Side-chain swaps in a nanobody against an Ignisphaera DUF2250 protein

The target was a DUF2250 domain-containing protein from Ignisphaera, or possibly one domain of it. The site comprised a short loop and neighbouring strands, flanked by helices.

Target sequence: MSSEFKTLSKILSYLDREIVDKINKLSEEEKKVLEYFLQNISVGNLVALRELKAFYRVNDPRTIIRKLIDMGLIDQGYGCYNLSRALREALLKMILQQMKT

Starting nanobody (VHH) sequence: EVQLVESGGGLVQPGGSLRLSCAASGRTFALLNMAWYRQAPGKGRELVAGITYLGPTIYADSVKGRFTISRDNAKNTLYLQMNSLRPEDTAVYYCAARRAFKGRFSGYDEDYYDYWGQGTLVTVSS

Predicted structure:
């Protein structure tokens, strides 16, 4: 189970404490949705809902995504969902650091 | 700008194995999310397996346990190992890719992947 959130665990060290606290309060299913968006940084609404339900077995992905948007972890665009800027920047820092090793 | 070329398709008996390759040209292979799709005659295109730039994989239920998607970033190549092949696996197999960090704002974007190969035919038959 903890290996299921490998990226989410690694990214925490690149985030402000306020954002880390938000992530740590998420349920297992909510973390699964956030992990999906760490993998799929910008994606159309319908694609995300279909994939979360079909391949990630998330029963009500729309409700969870709304919560993540309200928390500022996901941004709603026109017809698409985007990982928040803070999380995208943390991902880039993490990846660039790993490529140097 | 990203070009994808599949190879490794062919004729194989039920129970056999094949390994498909997808050679990618262009920049920044390591930052691509990639997948294999297939299309049987008269049917829609369906996802077989996906792999993200971070390594995690997904599989359609119909192939789970039999097929393995993998990538070799040093060789700019995506693979699909297909074991225990069945006649219903007969299809044209397509390689697909998307840049993981590309932003998109679209109300009607049903497709996640922007780049597609031309396909390689797999026939499973006695």

All structures and effects on binding described here were inferred by computation, not observed. Residue numbers run sequentially along each chain and follow no antibody scheme.

In the starting design, which served as the first lead, the binder's CDR2 gathered around target Gln39, while CDR3 lay across target Asn40, Ile41, Ser42 and Val43. Each design was made from the current lead and compared with it.

The first design put phenylalanine in place of binder Tyr59, which grazed target Phe55, and valine in place of Phe101, which rested on target Ile41, Leu91 and Leu92. It ranked worse and gave no reliable pose. Valine may have been too small for that hydrophobic patch, though the swaps were not separated.

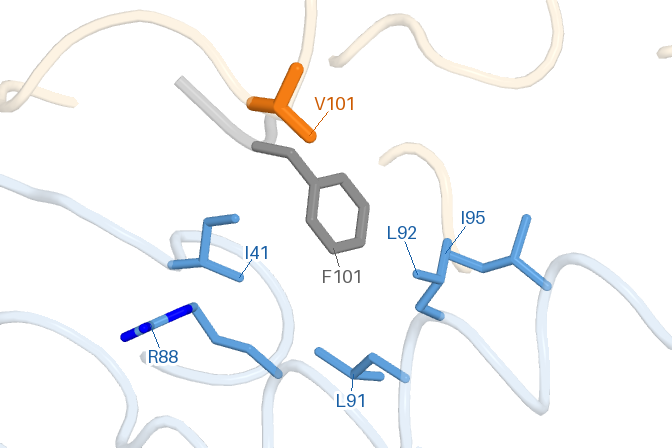
Valine (orange) in place of binder Phe101 (gray), with target Ile41, Arg88, Leu91, Leu92 and Ile95 in blue. Here and below, any dashes link polar atoms that lie close in one sampled model; only those that persist from model to model count as bonds in the text.

Next came leucine in place of binder Gly107, which brushed target Tyr78 and Gly79. The swap was predicted to be neutral and was not kept. In a shifted pose, the leucine backbone hydrogen-bonded to target Asn40, but contacts lost at target Gln39 and Phe55 perhaps offset the gains.

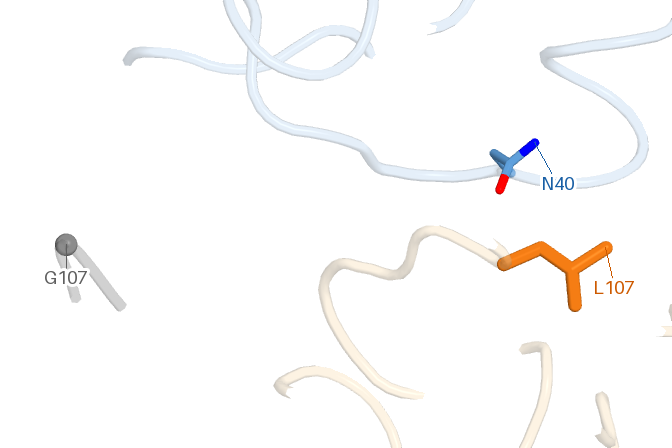
Leucine in place of binder Gly107 near target Asn40, with the old binder overlaid on the new pose.

Binder Tyr53 hydrogen-bonded to the backbone of target Leu38 and lay against Gln39, Ile41 and Ile95, while binder Phe105 touched target Cys80. With leucine in place of Tyr53 and valine in place of Phe105, the design ranked worse and could not be placed confidently. Losing the tyrosine hydroxyl or either ring could have been responsible.

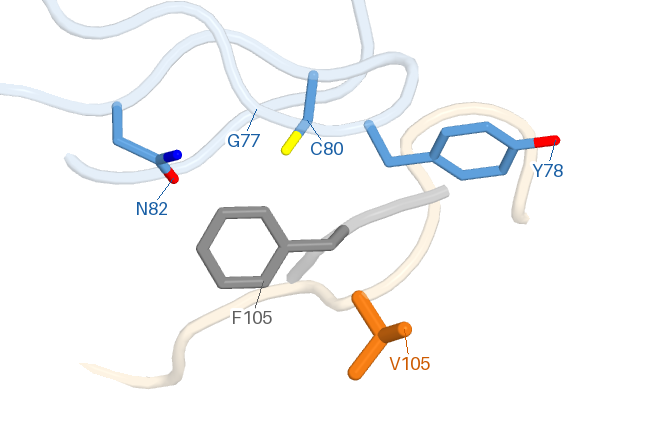
Valine in place of binder Phe105, with target Gly77, Tyr78, Cys80 and Asn82.

Glycine in place of binder Pro56, which leaned on target Gln39, was predicted to be beneficial, and this design became the current lead. Gly56 made a backbone hydrogen bond to that glutamine. Removing the proline ring frees an amide NH and loosens the backbone, either of which may have allowed the bond.

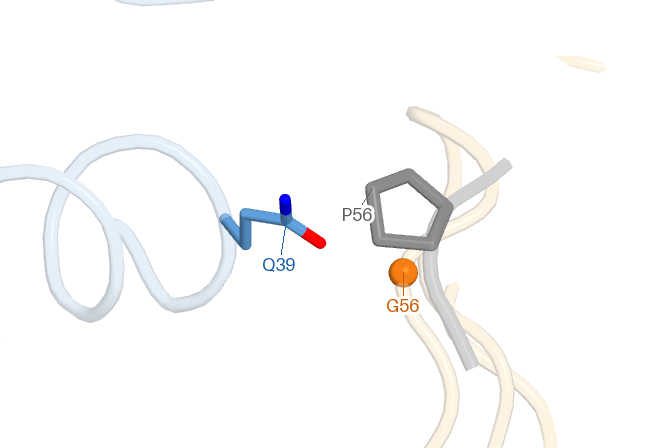
Glycine in place of binder Pro56, beside target Gln39.

Valine in place of binder Tyr53, the partner of target Leu38, was paired with lysine in place of Arg104, whose backbone bonded to target Ser42 and Asn82. The pair ranked far worse, with no dependable pose. Valine lacks tyrosine's reach and hydroxyl, but the lysine may also have contributed.

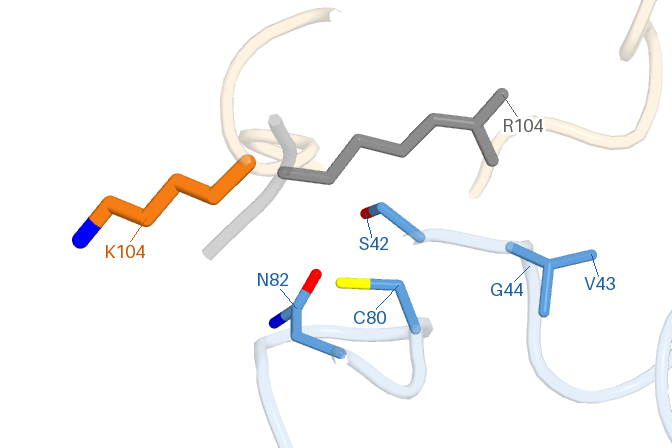
Lysine in place of binder Arg104, with target Ser42, Val43, Gly44, Cys80 and Asn82.

Binder Ile58 sat against target Phe55. Tyrosine in place of Ile58 was predicted to be strongly deleterious. No convincing pose emerged, so crowding by the larger ring was only a possible explanation.

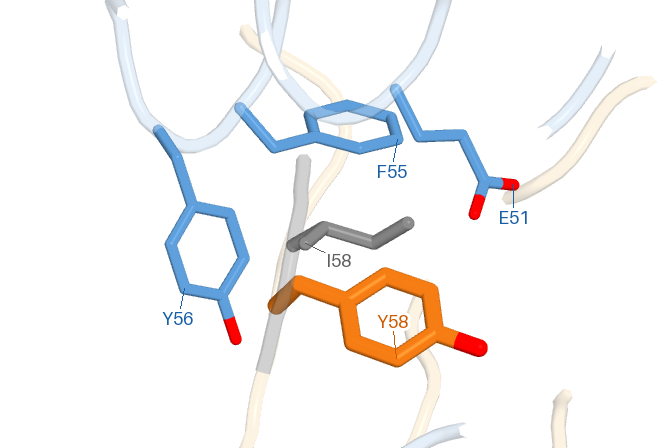
Tyrosine in place of binder Ile58, with target Glu51, Phe55 and Tyr56.

Another design carried phenylalanine in place of binder Ser106, which only skimmed target Tyr78 and Cys80. It ranked far worse, and its pose was uncertain. The lightly engaged serine may have had little room around it, or may have helped shape CDR3.

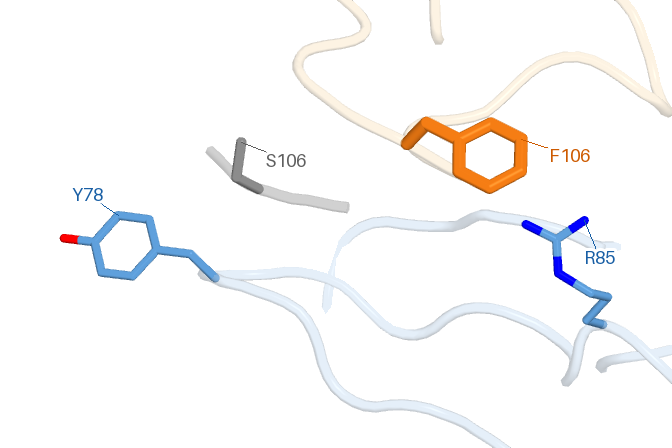
Phenylalanine in place of binder Ser106, overlaid on the earlier pose, with target Tyr78 and Arg85.

Valine in place of binder Tyr53 returned, now with tyrosine in place of Ala100, which scarcely reached target Ile41. This design ranked worse. In a shifted pose, Tyr100 took over the old tyrosine's contacts with target Leu38, Gln39, Ile41 and Ile95, while Val53 merely grazed Ile95. Binder Leu54 lost target Gln39 and binder Phe101 lost target Leu91, suggesting that relocating the ring cost packing nearby.

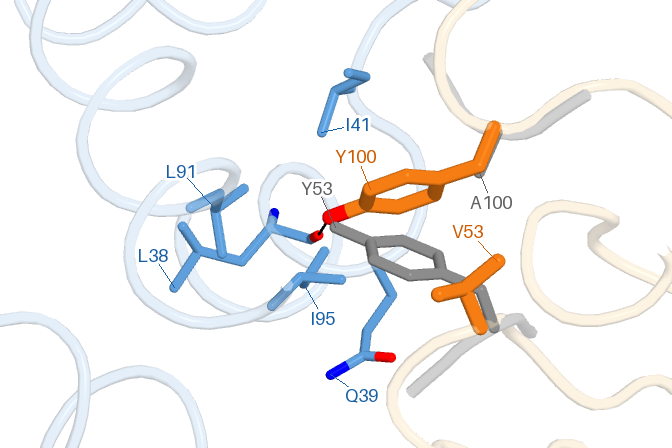
Valine in place of binder Tyr53 and tyrosine in place of Ala100, with target Leu38, Gln39, Ile41, Leu91 and Ile95.

Asparagine in place of binder Ile58, on target Phe55, came with glutamate in place of Ala100, beside target Ile41. The combination was predicted to be deleterious. Asn58 still met Phe55, and Glu100 bonded to the Ile41 backbone, but binder Gly56 lost its bond to target Gln39. That loss, or polar groups on hydrophobic surfaces, may have outweighed the gain.

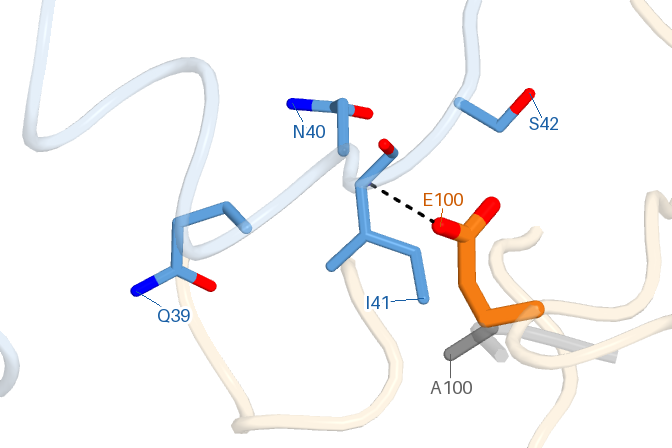
Glutamate in place of binder Ala100, with target Gln39, Asn40, Ile41 and Ser42.

Binder Thr52 both touched and hydrogen-bonded to target Gln39. With tyrosine in place of Thr52, the design ranked worse. The ring lay against target Gln39 and Asn40 without that bond, so threonine probably held its hydroxyl at a more suitable distance.

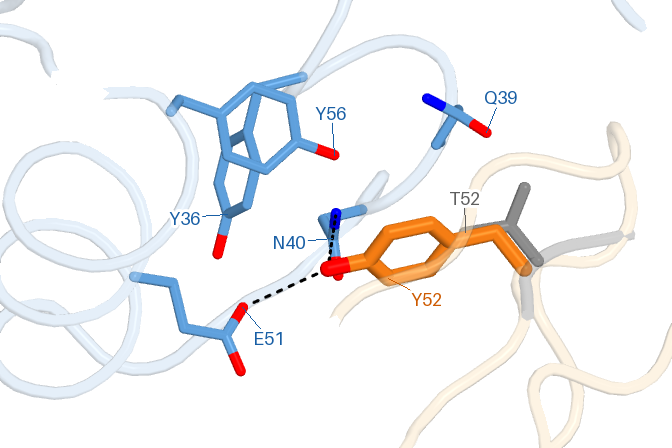
Tyrosine in place of binder Thr52, with target Tyr36, Gln39, Asn40, Glu51 and Tyr56.

The next design had phenylalanine in place of binder Leu54, which contacted target Thr7 and Gln39, and serine in place of Gly56, which bonded to Gln39. It ranked worse. Ser56 kept the backbone bond, and Phe54 additionally reached target Lys6, Lys10 and Met94, so the contacts did not explain the decline.

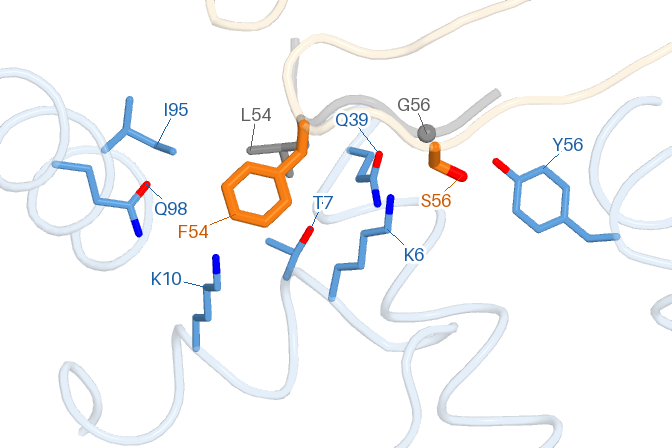
Phenylalanine in place of binder Leu54 and serine in place of Gly56, with target residues including Lys6, Thr7, Lys10 and Gln39.

Glutamate in place of binder Leu54, by target Thr7 and Gln39, accompanied lysine in place of Arg104, by target Ser42. Together they were predicted to be strongly deleterious, leaving no trustworthy pose. Burying a carboxylate could have been costly, although both designs containing Lys104 fell sharply, which also cast suspicion on the lysine.

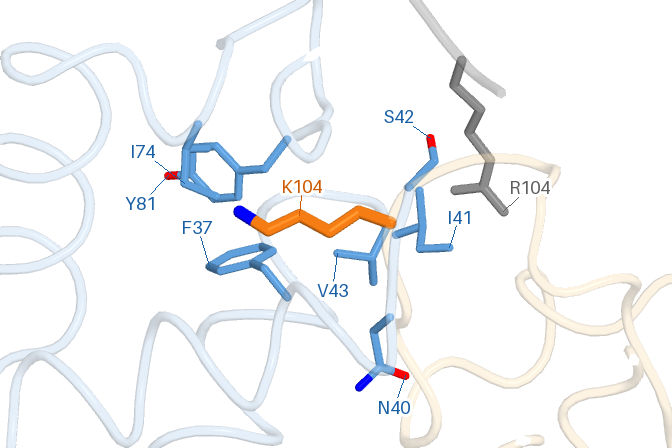
Lysine in place of binder Arg104, overlaid on the earlier pose, with target residues including Asn40, Ile41, Ser42 and Val43.

Binder Ala100 and Gly103 made only glancing contact with target Ile41 and Ser42, respectively. Glycine in place of Ala100 with phenylalanine in place of Gly103 ranked worse. The binder adopted a different pose, in which Gly100 had no lasting contact and Phe103 met target Ile41, Leu91 and Ile95, pairing backbones with Ile41. This arrangement may have suited the rest of the interface less well.

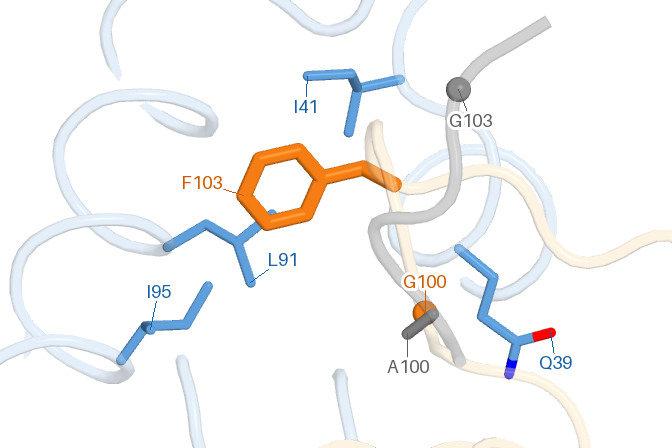
Phenylalanine in place of binder Gly103 and glycine in place of Ala100 near target Gln39, Ile41, Leu91 and Ile95, with the old binder overlaid on the new pose.

Phenylalanine in place of binder Gly103, beside target Ser42, was then tried alone. It ranked better and became the current lead, retaining Gly56. The pose shifted, and the ring covered target Ser42, Val43, Gly44 and Cys80, a strand surface whose small residues plausibly left room for it. Binder Arg104 gained hydrogen bonds with target Asn40 and the Ser42 backbone, although binder Asn33 lost its bond to target Gln39. The contrast with the preceding design implicated Gly100, which perhaps made CDR3 too flexible.

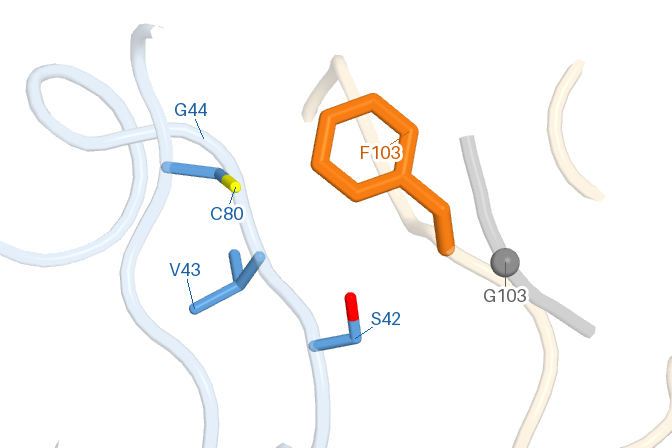
Phenylalanine in place of binder Gly103 near target Ser42, Val43, Gly44 and Cys80, with the old binder overlaid on the new pose.

Lysine in place of binder Ser106, now brushing target Val47, was combined with arginine in place of Gly107, which skimmed target Val47 and Glu51. The swaps were predicted to be deleterious. Contacts stayed marginal and no salt bridge to Glu51 appeared, leaving the decline unexplained.

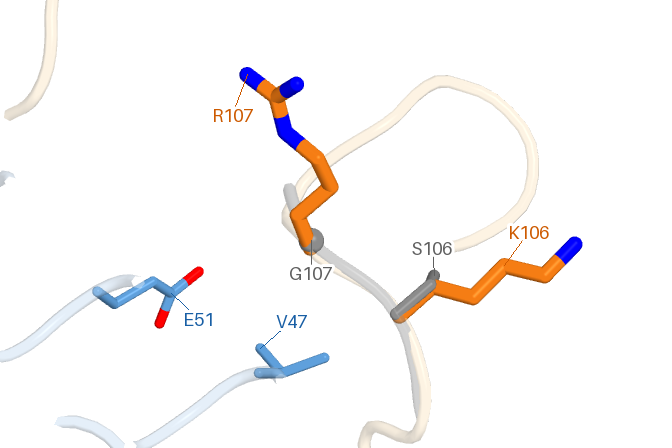
Lysine in place of binder Ser106 and arginine in place of Gly107, with target Val47 and Glu51.

Binder Arg98 and Asp111 had no persistent target contact in the current lead. Aspartate in place of Arg98 with glycine in place of Asp111 was predicted to be beneficial, and both swaps were carried forward. Neither new residue engaged the target steadily, so contacts offered no explanation. Altered CDR3 shape or charge was possible, but neither swap could be credited alone.

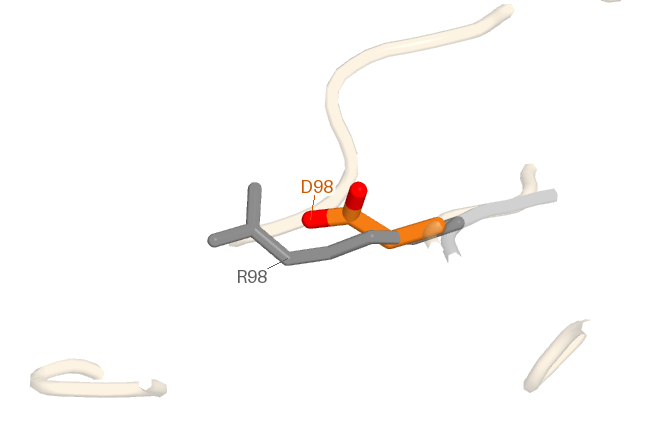
Aspartate in place of binder Arg98, with no target residue near enough to draw.

Binder Leu54 by now nestled against target Thr7, Leu38, Gln39 and Leu91. With valine in place of Leu54, the design ranked far worse. Val54 kept Thr7 and Gln39 but lost both target leucines, probably because it was too short to reach them.

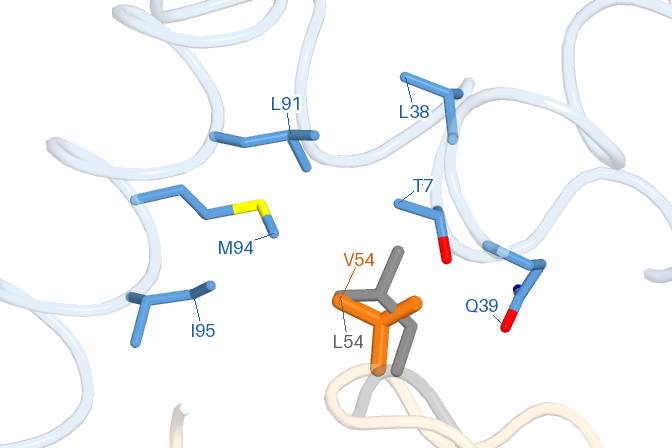
Valine in place of binder Leu54, with target Thr7, Leu38, Gln39, Leu91, Met94 and Ile95.

The best design therefore carried Gly56, Asp98, Phe103 and Gly111. It ranked far better than the start, and its interface was predicted with confidence.

Final sequence: EVQLVESGGGLVQPGGSLRLSCAASGRTFALLNMAWYRQAPGKGRELVAGITYLGGTIYADSVKGRFTISRDNAKNTLYLQMNSLRPEDTAVYYCAADRAFKFRFSGYDEGYYDYWGQGTLVTVSS

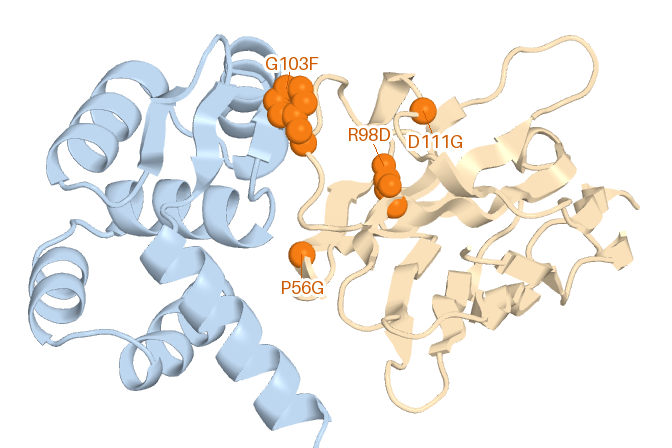
The whole final complex, with the target pale blue, the binder pale orange and side chains that differ from the start as orange spheres.

Against this target, the predictions favored a CDR2 fitted closely around target Gln39, with a short hydroxyl-bearing side chain at binder position 52 and glycine offering its backbone at 56. Binder Tyr53 supplied a ring for target Ile41 and Ile95 and a bond to the Leu38 backbone. Binder Leu54 provided aliphatic reach to target Leu38 and Leu91, and binder Ile58 covered target Phe55.

In CDR3, they favored phenylalanine at 101 against target Ile41 and Arg88, and at 103 over the target strands. Binder Arg104 paired backbones with target Ser42 and Gly44 and formed a salt bridge with Glu51, and both it and binder Tyr108 hydrogen-bonded to target Asn40. Binder Ala100 was best retained, and Asp98 and Gly111 were favored as a pair. The predictions argued against bulky rings at binder positions 52, 58 and 106 and a shorter side chain at 54. Less certainly, because those swaps came in pairs, they also disfavored replacing binder Tyr53 or Arg104 and adding positive charge at 106 and 107.